# Reading the interface between a minibinder and a DUF3892 protein

The starting design was a 63-residue minibinder that lay against a DUF3892 domain-containing protein from Aquabacterium sp., mainly through its second helix. All structures and binding outcomes here came from computation, not measurement.

Target sequence: MSSYLVTEVSWSTHKSRVERIKWAPIAAPINGTVFDGELQVADVNDALAALARGDDVYARRYVDDPQVTPTRLRRVVNKQGHEVLESAEPSHPLTDLPEF

Starting binder: SMTPEDAYRIFQQNMRDLRAAAGKMSKEQVRMGEDAIEIHYMKMVERTERERAARALGLPPPQ

Here is the predicted structure of the unmutated complex.
Amino acid sequence: MSSYLVTEVSWSTHKSRVERIKWAPIAAPINGTVFDGELQVADVNDALAALARGDDVYARRYVDDPQVTPTRLRRVVNKQGHEVLESAEPSHPLTDLPEF
Amino acid sequence: SMTPEDAYRIFQQNMRDLRAAAGKMSKEQVRMGEDAIEIHYMKMVERTERERAARALGLPPPQ
């Protein structure tokens, strides 16, 4: 089981769904190293596939508030029947992440 | 088996290690690293909770 951190998102036309992400795989921390690789731009379907495999995907904390933790993301089906990436916490939606 | 106190101690050490390396990192990279360490900590705590729950029910530890 792997974990990933999403730092930025790119939206489809009309902002109906996240289309692309910037993310990095998270490693067990060793001497200040915490990622298994560099940030990569990926299609959202890579994150959806990771979630389908049972991996964890998190959104970075975008506010400097010690009570806010990184937020789990989940796979959901939208009104058009497409699988989309969504925050598991309604108070911390993906619209809060920086866009690229 | 790991206790919650062990998880917190590991978390604190991981943060110290990140902060010691921070001079070679941008502020954004440090913030990302802090998020990753927080996630690792949350997962350690979740594991300790699952292990305690399994023990209370007389079950083997979760994998």

On helix 2, M32, A36 and I39 covered a largely hydrophobic target surface that included I26, V34, F35 and Y58. Binder residues E28, D35, K43 and E46 formed salt bridges with target R60, R61, D56 and R72, respectively. Helix 1 touched the target loop at P29 and N31. Each mutant was compared with the parent sequence, meaning the best design up to that point.

## 1. M42F+E46F

In the M42F+E46F variant, predicted recognition of the target was poorer, and no reliable pose emerged. M42 had rested on target Y58 and T69, while E46 paired with target R72. Phenylalanine cannot form that salt bridge, though the extra bulk at either site may also have mattered.

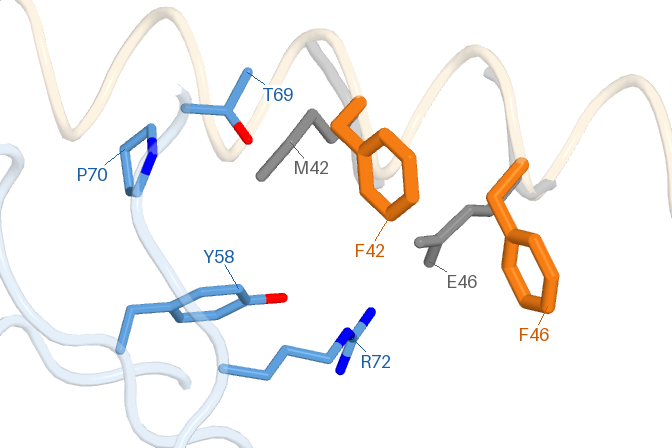
M42F+E46F overlaid on the parent pose near target Y58, T69 and R72, with old side chains gray, new ones orange and target residues blue. The close-ups each come from a single predicted structure, whose polar contacts are dashed; some don't hold up in repeat predictions, and the text doesn't count them.

## 2. G33D+K43M

Computed for G33D+K43M: much weaker binding, with no dependable placement. G33 had just grazed target V34 and F35, an unwelcoming neighborhood for a charge. Methionine also lacked the amine that had paired K43 with target D56. Either could have been responsible.

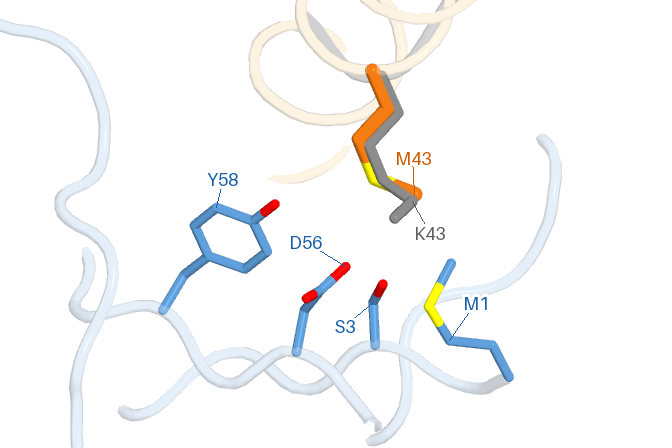
K43M overlaid on the parent pose near target S3, D56 and Y58.

## 3. H40Q+M42Q

When H40Q+M42Q was introduced, the modelled complex was weaker and adopted a different pose. H40 had lain against target A28 and P29; Q40 instead met A27 and V34 and hydrogen-bonded to target D36. Q42 kept no consistent contact. The new hydrogen bond apparently did not make up for the original packing.

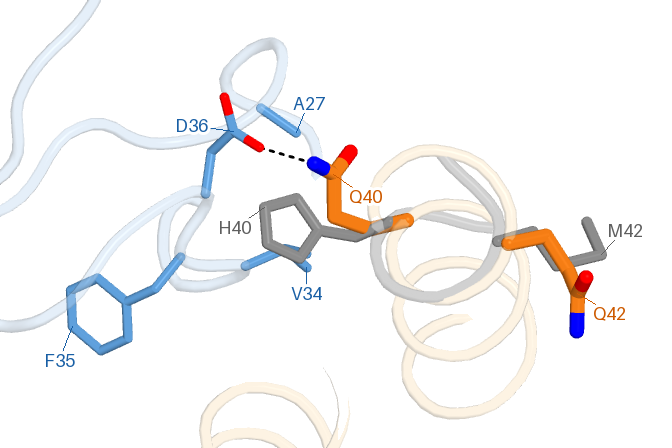
H40Q+M42Q near target A27, V34 and D36, with the old binder overlaid on the new pose.

## 4. R31E+E38Q

The likely effect of R31E+E38Q was that binding got neither stronger nor weaker, so the parent stayed. E31 turned a like-charge encounter with target R60 into a salt bridge, and Q38 hydrogen-bonded to the target backbone at P66 and V68. But the pose shifted, M32 left target T7 and F35, and D35 lost its hydrogen bond to the target's R61 backbone. Gains and losses may have cancelled.

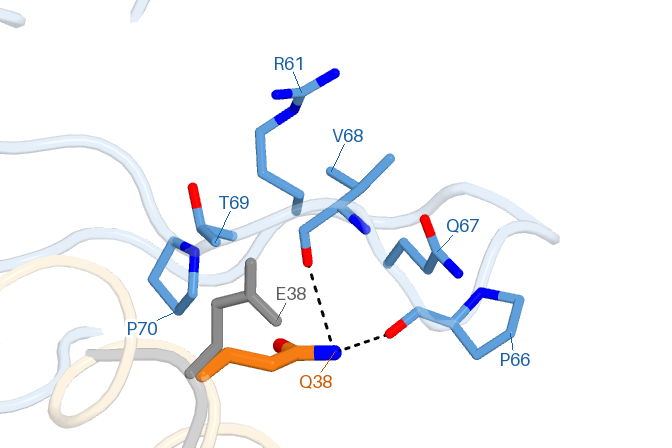
E38Q near target P66, V68, T69 and P70.

## 5. D17E+E38M

Predicted binding after D17E+E38M was better than that of the parent sequence, and both mutations were carried forward. M38 lay on target T69 and P70, as glutamate had, while E17 only brushed target N31 and G32. The contacts offered little explanation, although methionine plausibly covered the proline without the cost of partly burying a charge.

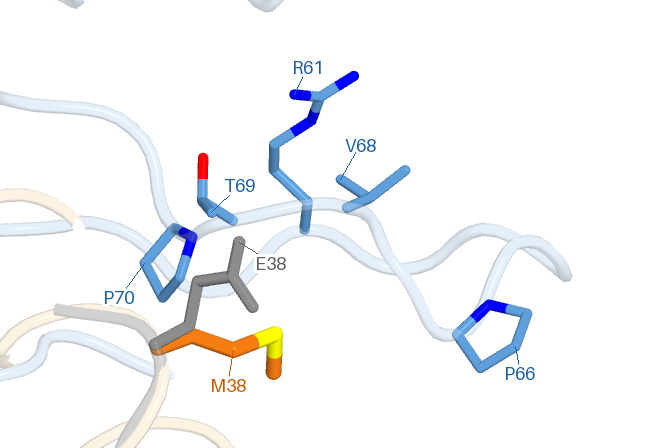
E38M near target P66, T69 and P70.

## 6. E17K+L18D

Against the target, E17K+L18D made for a much worse predicted binder. K17 settled against target N31, D18 skimmed target G32 as leucine had, and M42 lost target Y58. These small changes did not account for the drop. Aspartate is a poor helix former, so it may have unsettled helix 1.

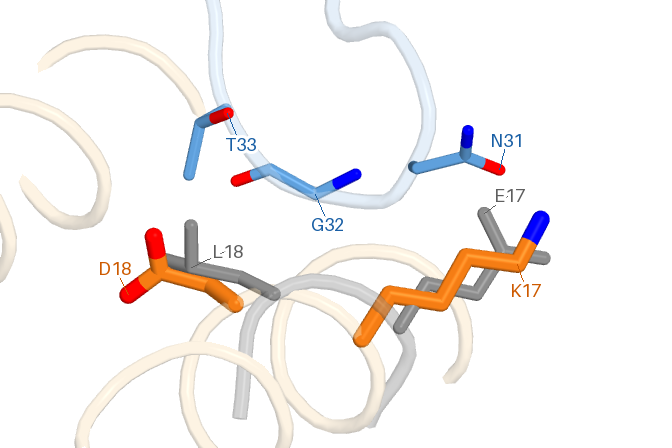
E17K+L18D near target N31, G32 and T33.

## 7. A21V+I37V

In the A21V+I37V variant, modelled recognition was better, and this became the parent sequence. V21 reached target G32, whereas alanine had made no lasting contact. V37 eased away from target P29, and M42 came off target Y58. More bulk at 21 and less at 37 perhaps seated both helices better around the target loop.

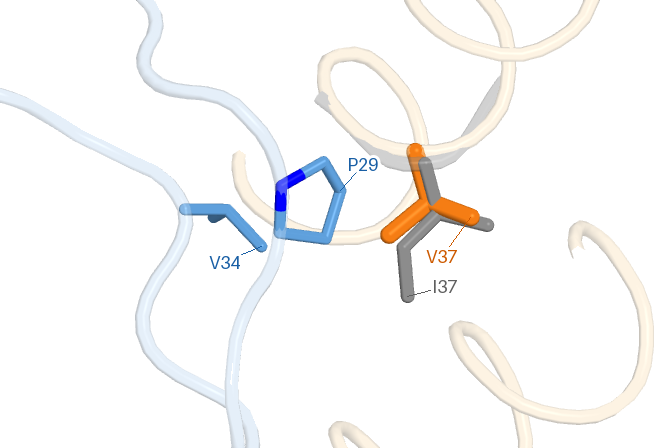
I37V near target P29 and V34.

## 8. N14Y+L18Y

Computed for N14Y+L18Y: essentially unaltered binding, so neither mutation was kept. Y14 retained the contact with target P29, and Y18 reached target V34. Meanwhile E17 lost the hydrogen bond it had by then formed with the target's N31 backbone. There seemed to be room for rings here, but no net benefit.

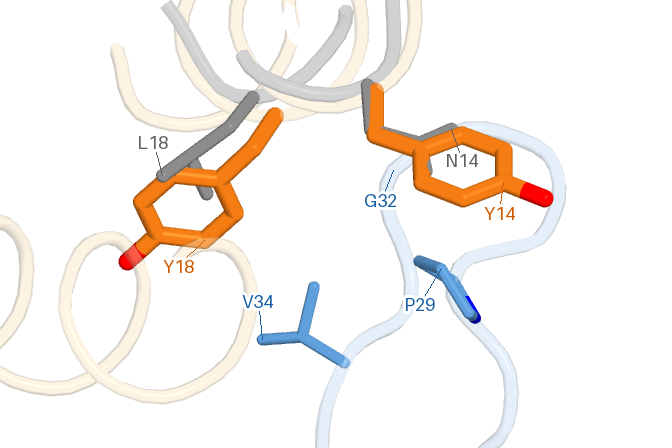
N14Y+L18Y near target P29, G32 and V34.

## 9. E28D+K43Q

When E28D+K43Q was introduced, the predicted complex was tighter, and both mutations joined the parent sequence. The shorter D28 preserved the salt bridge to target R60. K43 had bonded to target S3 and D56; Q43 hydrogen-bonded to both and to Y58 as well. An amide can both donate and accept hydrogen bonds, which probably suited this cluster, though D28 may have contributed.

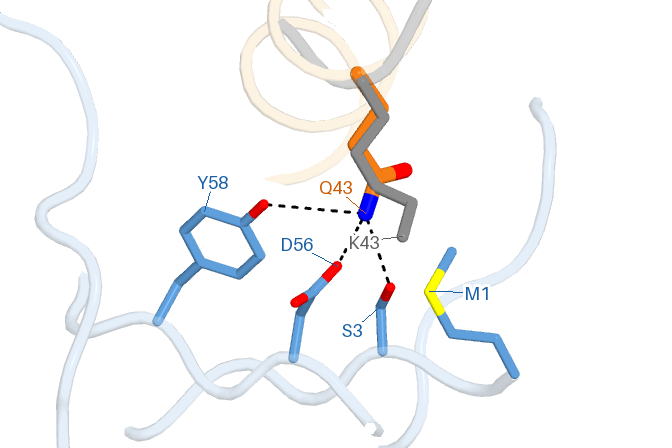
K43Q near target S3, D56 and Y58.

## 10. G33I+E46N

The likely effect of G33I+E46N was that binding got far weaker, and the binder could not be placed with confidence. Isoleucine may have crowded target V34 and F35, where glycine took up little space. Neutral asparagine also could not keep the salt bridge to target R72.

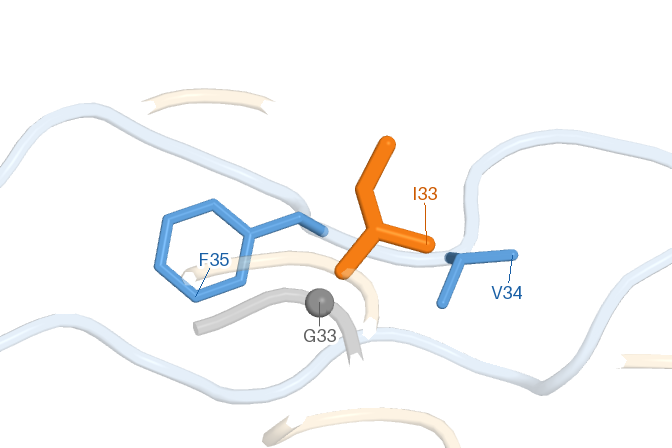
G33I near target V34 and F35.

## 11. R31Y+V37M

Modelled binding after R31Y+V37M was worse than the parent's, despite added contacts. Y31 removed a positive charge beside target R60 and R61 and gained a hydrogen bond to the target's V63 backbone. M37 pressed against target P29, G32 and V34. However, E17 lost its bond to target N31 and H40 left target A28, suggesting that the loop sat less comfortably.

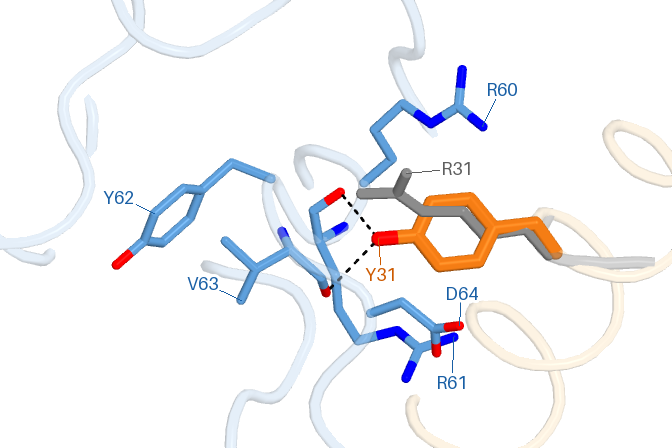
R31Y near target R60, R61, V63 and D64.

## 12. I39L+Q43A

I39L+Q43A made for a far worse binder in the prediction, with no trustworthy pose. I39 had fitted among target I26, Y58 and P70, where leucine's different branching might not suit. Alanine could make none of the side-chain hydrogen bonds of Q43, so the result could not be pinned on the leucine.

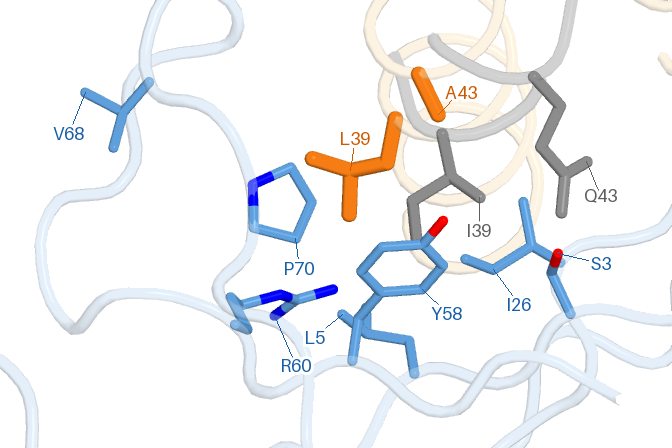
I39L+Q43A near target S3, I26, Y58 and P70.

## 13. R31I+M32F

In the R31I+M32F variant, predicted recognition was much poorer. I31 touched only target R60, giving up the hydrogen bond to the R61 backbone. F32 kept target L5, T7 and F35 but traded L39 for A24. Helix 1 also lost contacts with target P29, N31 and G32, as though the rigid ring had nudged the binder out of place.

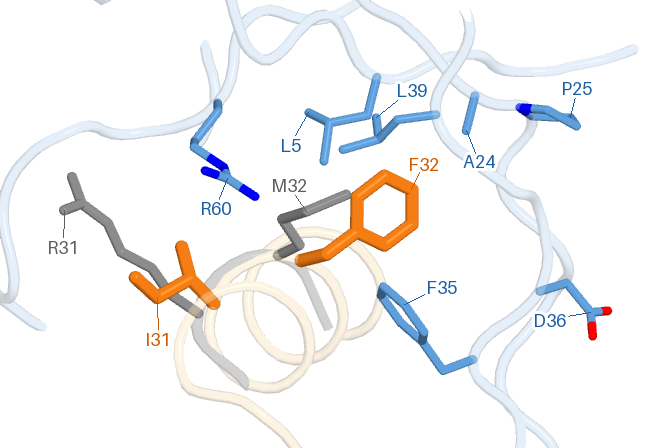
R31I+M32F near target L5, A24, F35, L39 and R60.

## 14. V37F+E46L

Computed for V37F+E46L: far weaker binding and no credible pose. Phenylalanine was possibly too large beside target P29 and V34, which valine had only skimmed. Like the earlier replacements of E46, leucine also removed the partner for target R72.

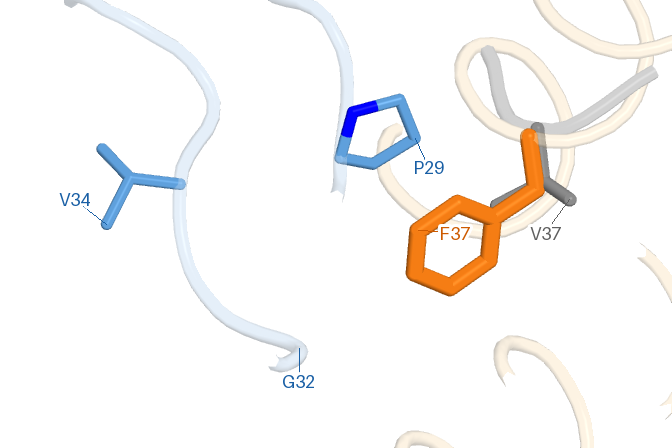
V37F near target P29, G32 and V34.

## 15. M32Y+D35S

When M32Y+D35S was introduced, the modelled complex was much weaker and its arrangement uncertain. Tyrosine put a stiff ring where flexible methionine had nestled among target L5, T7, F35 and L39. Serine lacked the charge that had paired D35 with target R61. Both were plausible causes.

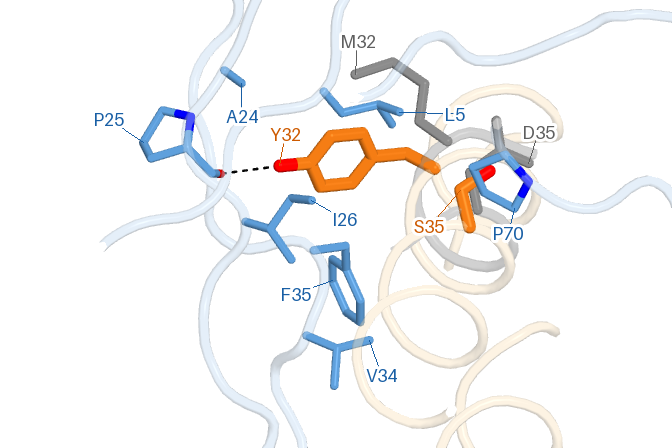
M32Y+D35S near target L5, V34, F35 and P70.

## 16. D35E+Q43L

The likely effect of D35E+Q43L was that binding got weaker. E35 formed a salt bridge with target R60 but lost both the bridge and the backbone hydrogen bond to R61, suggesting that length mattered as well as charge. L43 merely brushed target D56, Y58 and R72 and could not replace glutamine's hydrogen bonds.

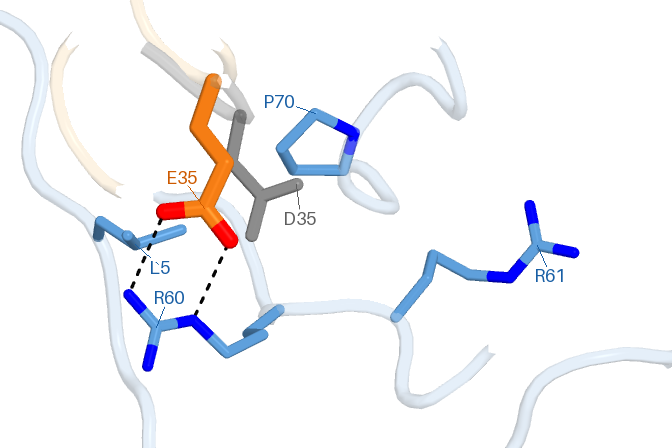
D35E near target L5, R60, R61 and P70.

## 17. G33M+D35A

Predicted binding after G33M+D35A was far worse than the parent's. M33 gained contact with target T33 and V34, but A35 retained only target L5, and E17 and V21 came away from the target loop. The missing aspartate and a side chain wedged in at 33 could each have hurt.

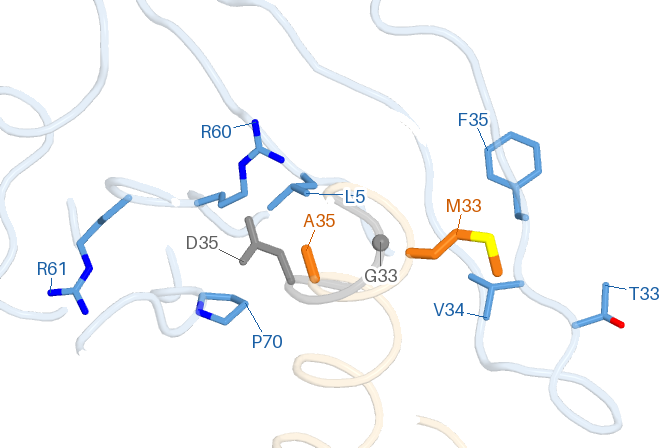
G33M+D35A near target L5, T33, V34, R60 and R61.

## 18. A36D+M38L

A36D+M38L made for a much worse predicted binder, in a different pose. A36 had sat against target I26, V34 and F35, but D36 hardly reached V34. L38 held none of methionine's contacts, by then with target R61, P66 and P70. The cost of burying a carboxylate probably contributed, though the leucine was not tested alone.

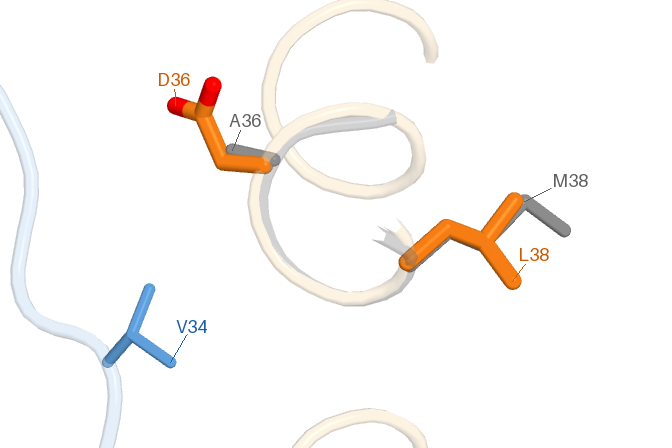
A36D+M38L near target V34, with the old binder overlaid on the new pose.

## The best design

Mutant 9 was the best overall, carrying D17E+A21V+E28D+I37V+E38M+K43Q. It was predicted to bind far better than the starting design, with a confidently modelled interface.

Final binder: SMTPEDAYRIFQQNMRELRAVAGKMSKDQVRMGEDAVMIHYMQMVERTERERAARALGLPPPQ

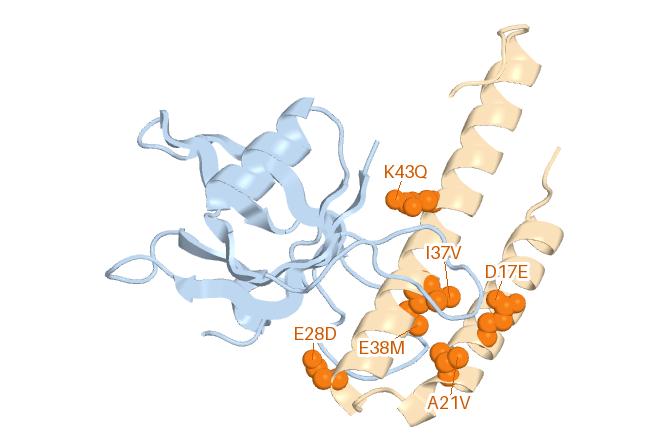
The final complex, with the target pale blue, the binder pale orange and side chains that differ from the start as orange spheres.

## What this target wants

Because mutations always came in pairs, individual preferences remained inferences. The predictions favored a closely fitted hydrophobic center on helix 2: flexible M32 over target L5 and F35, small A36 against I26 and V34, and I39 against Y58 and P70. Beside it, they favored M38 on target P70, H40 on target P29, glycine at binder position 33 and a modest valine at 37. On helix 1, the best design met target N31 and G32 with E17 and V21.

Around that center, the predictions favored precisely placed polar groups: an acid at 28 for target R60, aspartate at 35 for R61, glutamine at 43 for S3, D56 and Y58, and glutamate at 46 for R72. They disfavored designs with a ring at 32, any side chain tried at 33, a charge at 36, extra bulk at 37, a nonpolar residue at 43, or replacement of D35 or E46. Added contacts were no guarantee of better predicted binding, especially when existing ones were lost elsewhere.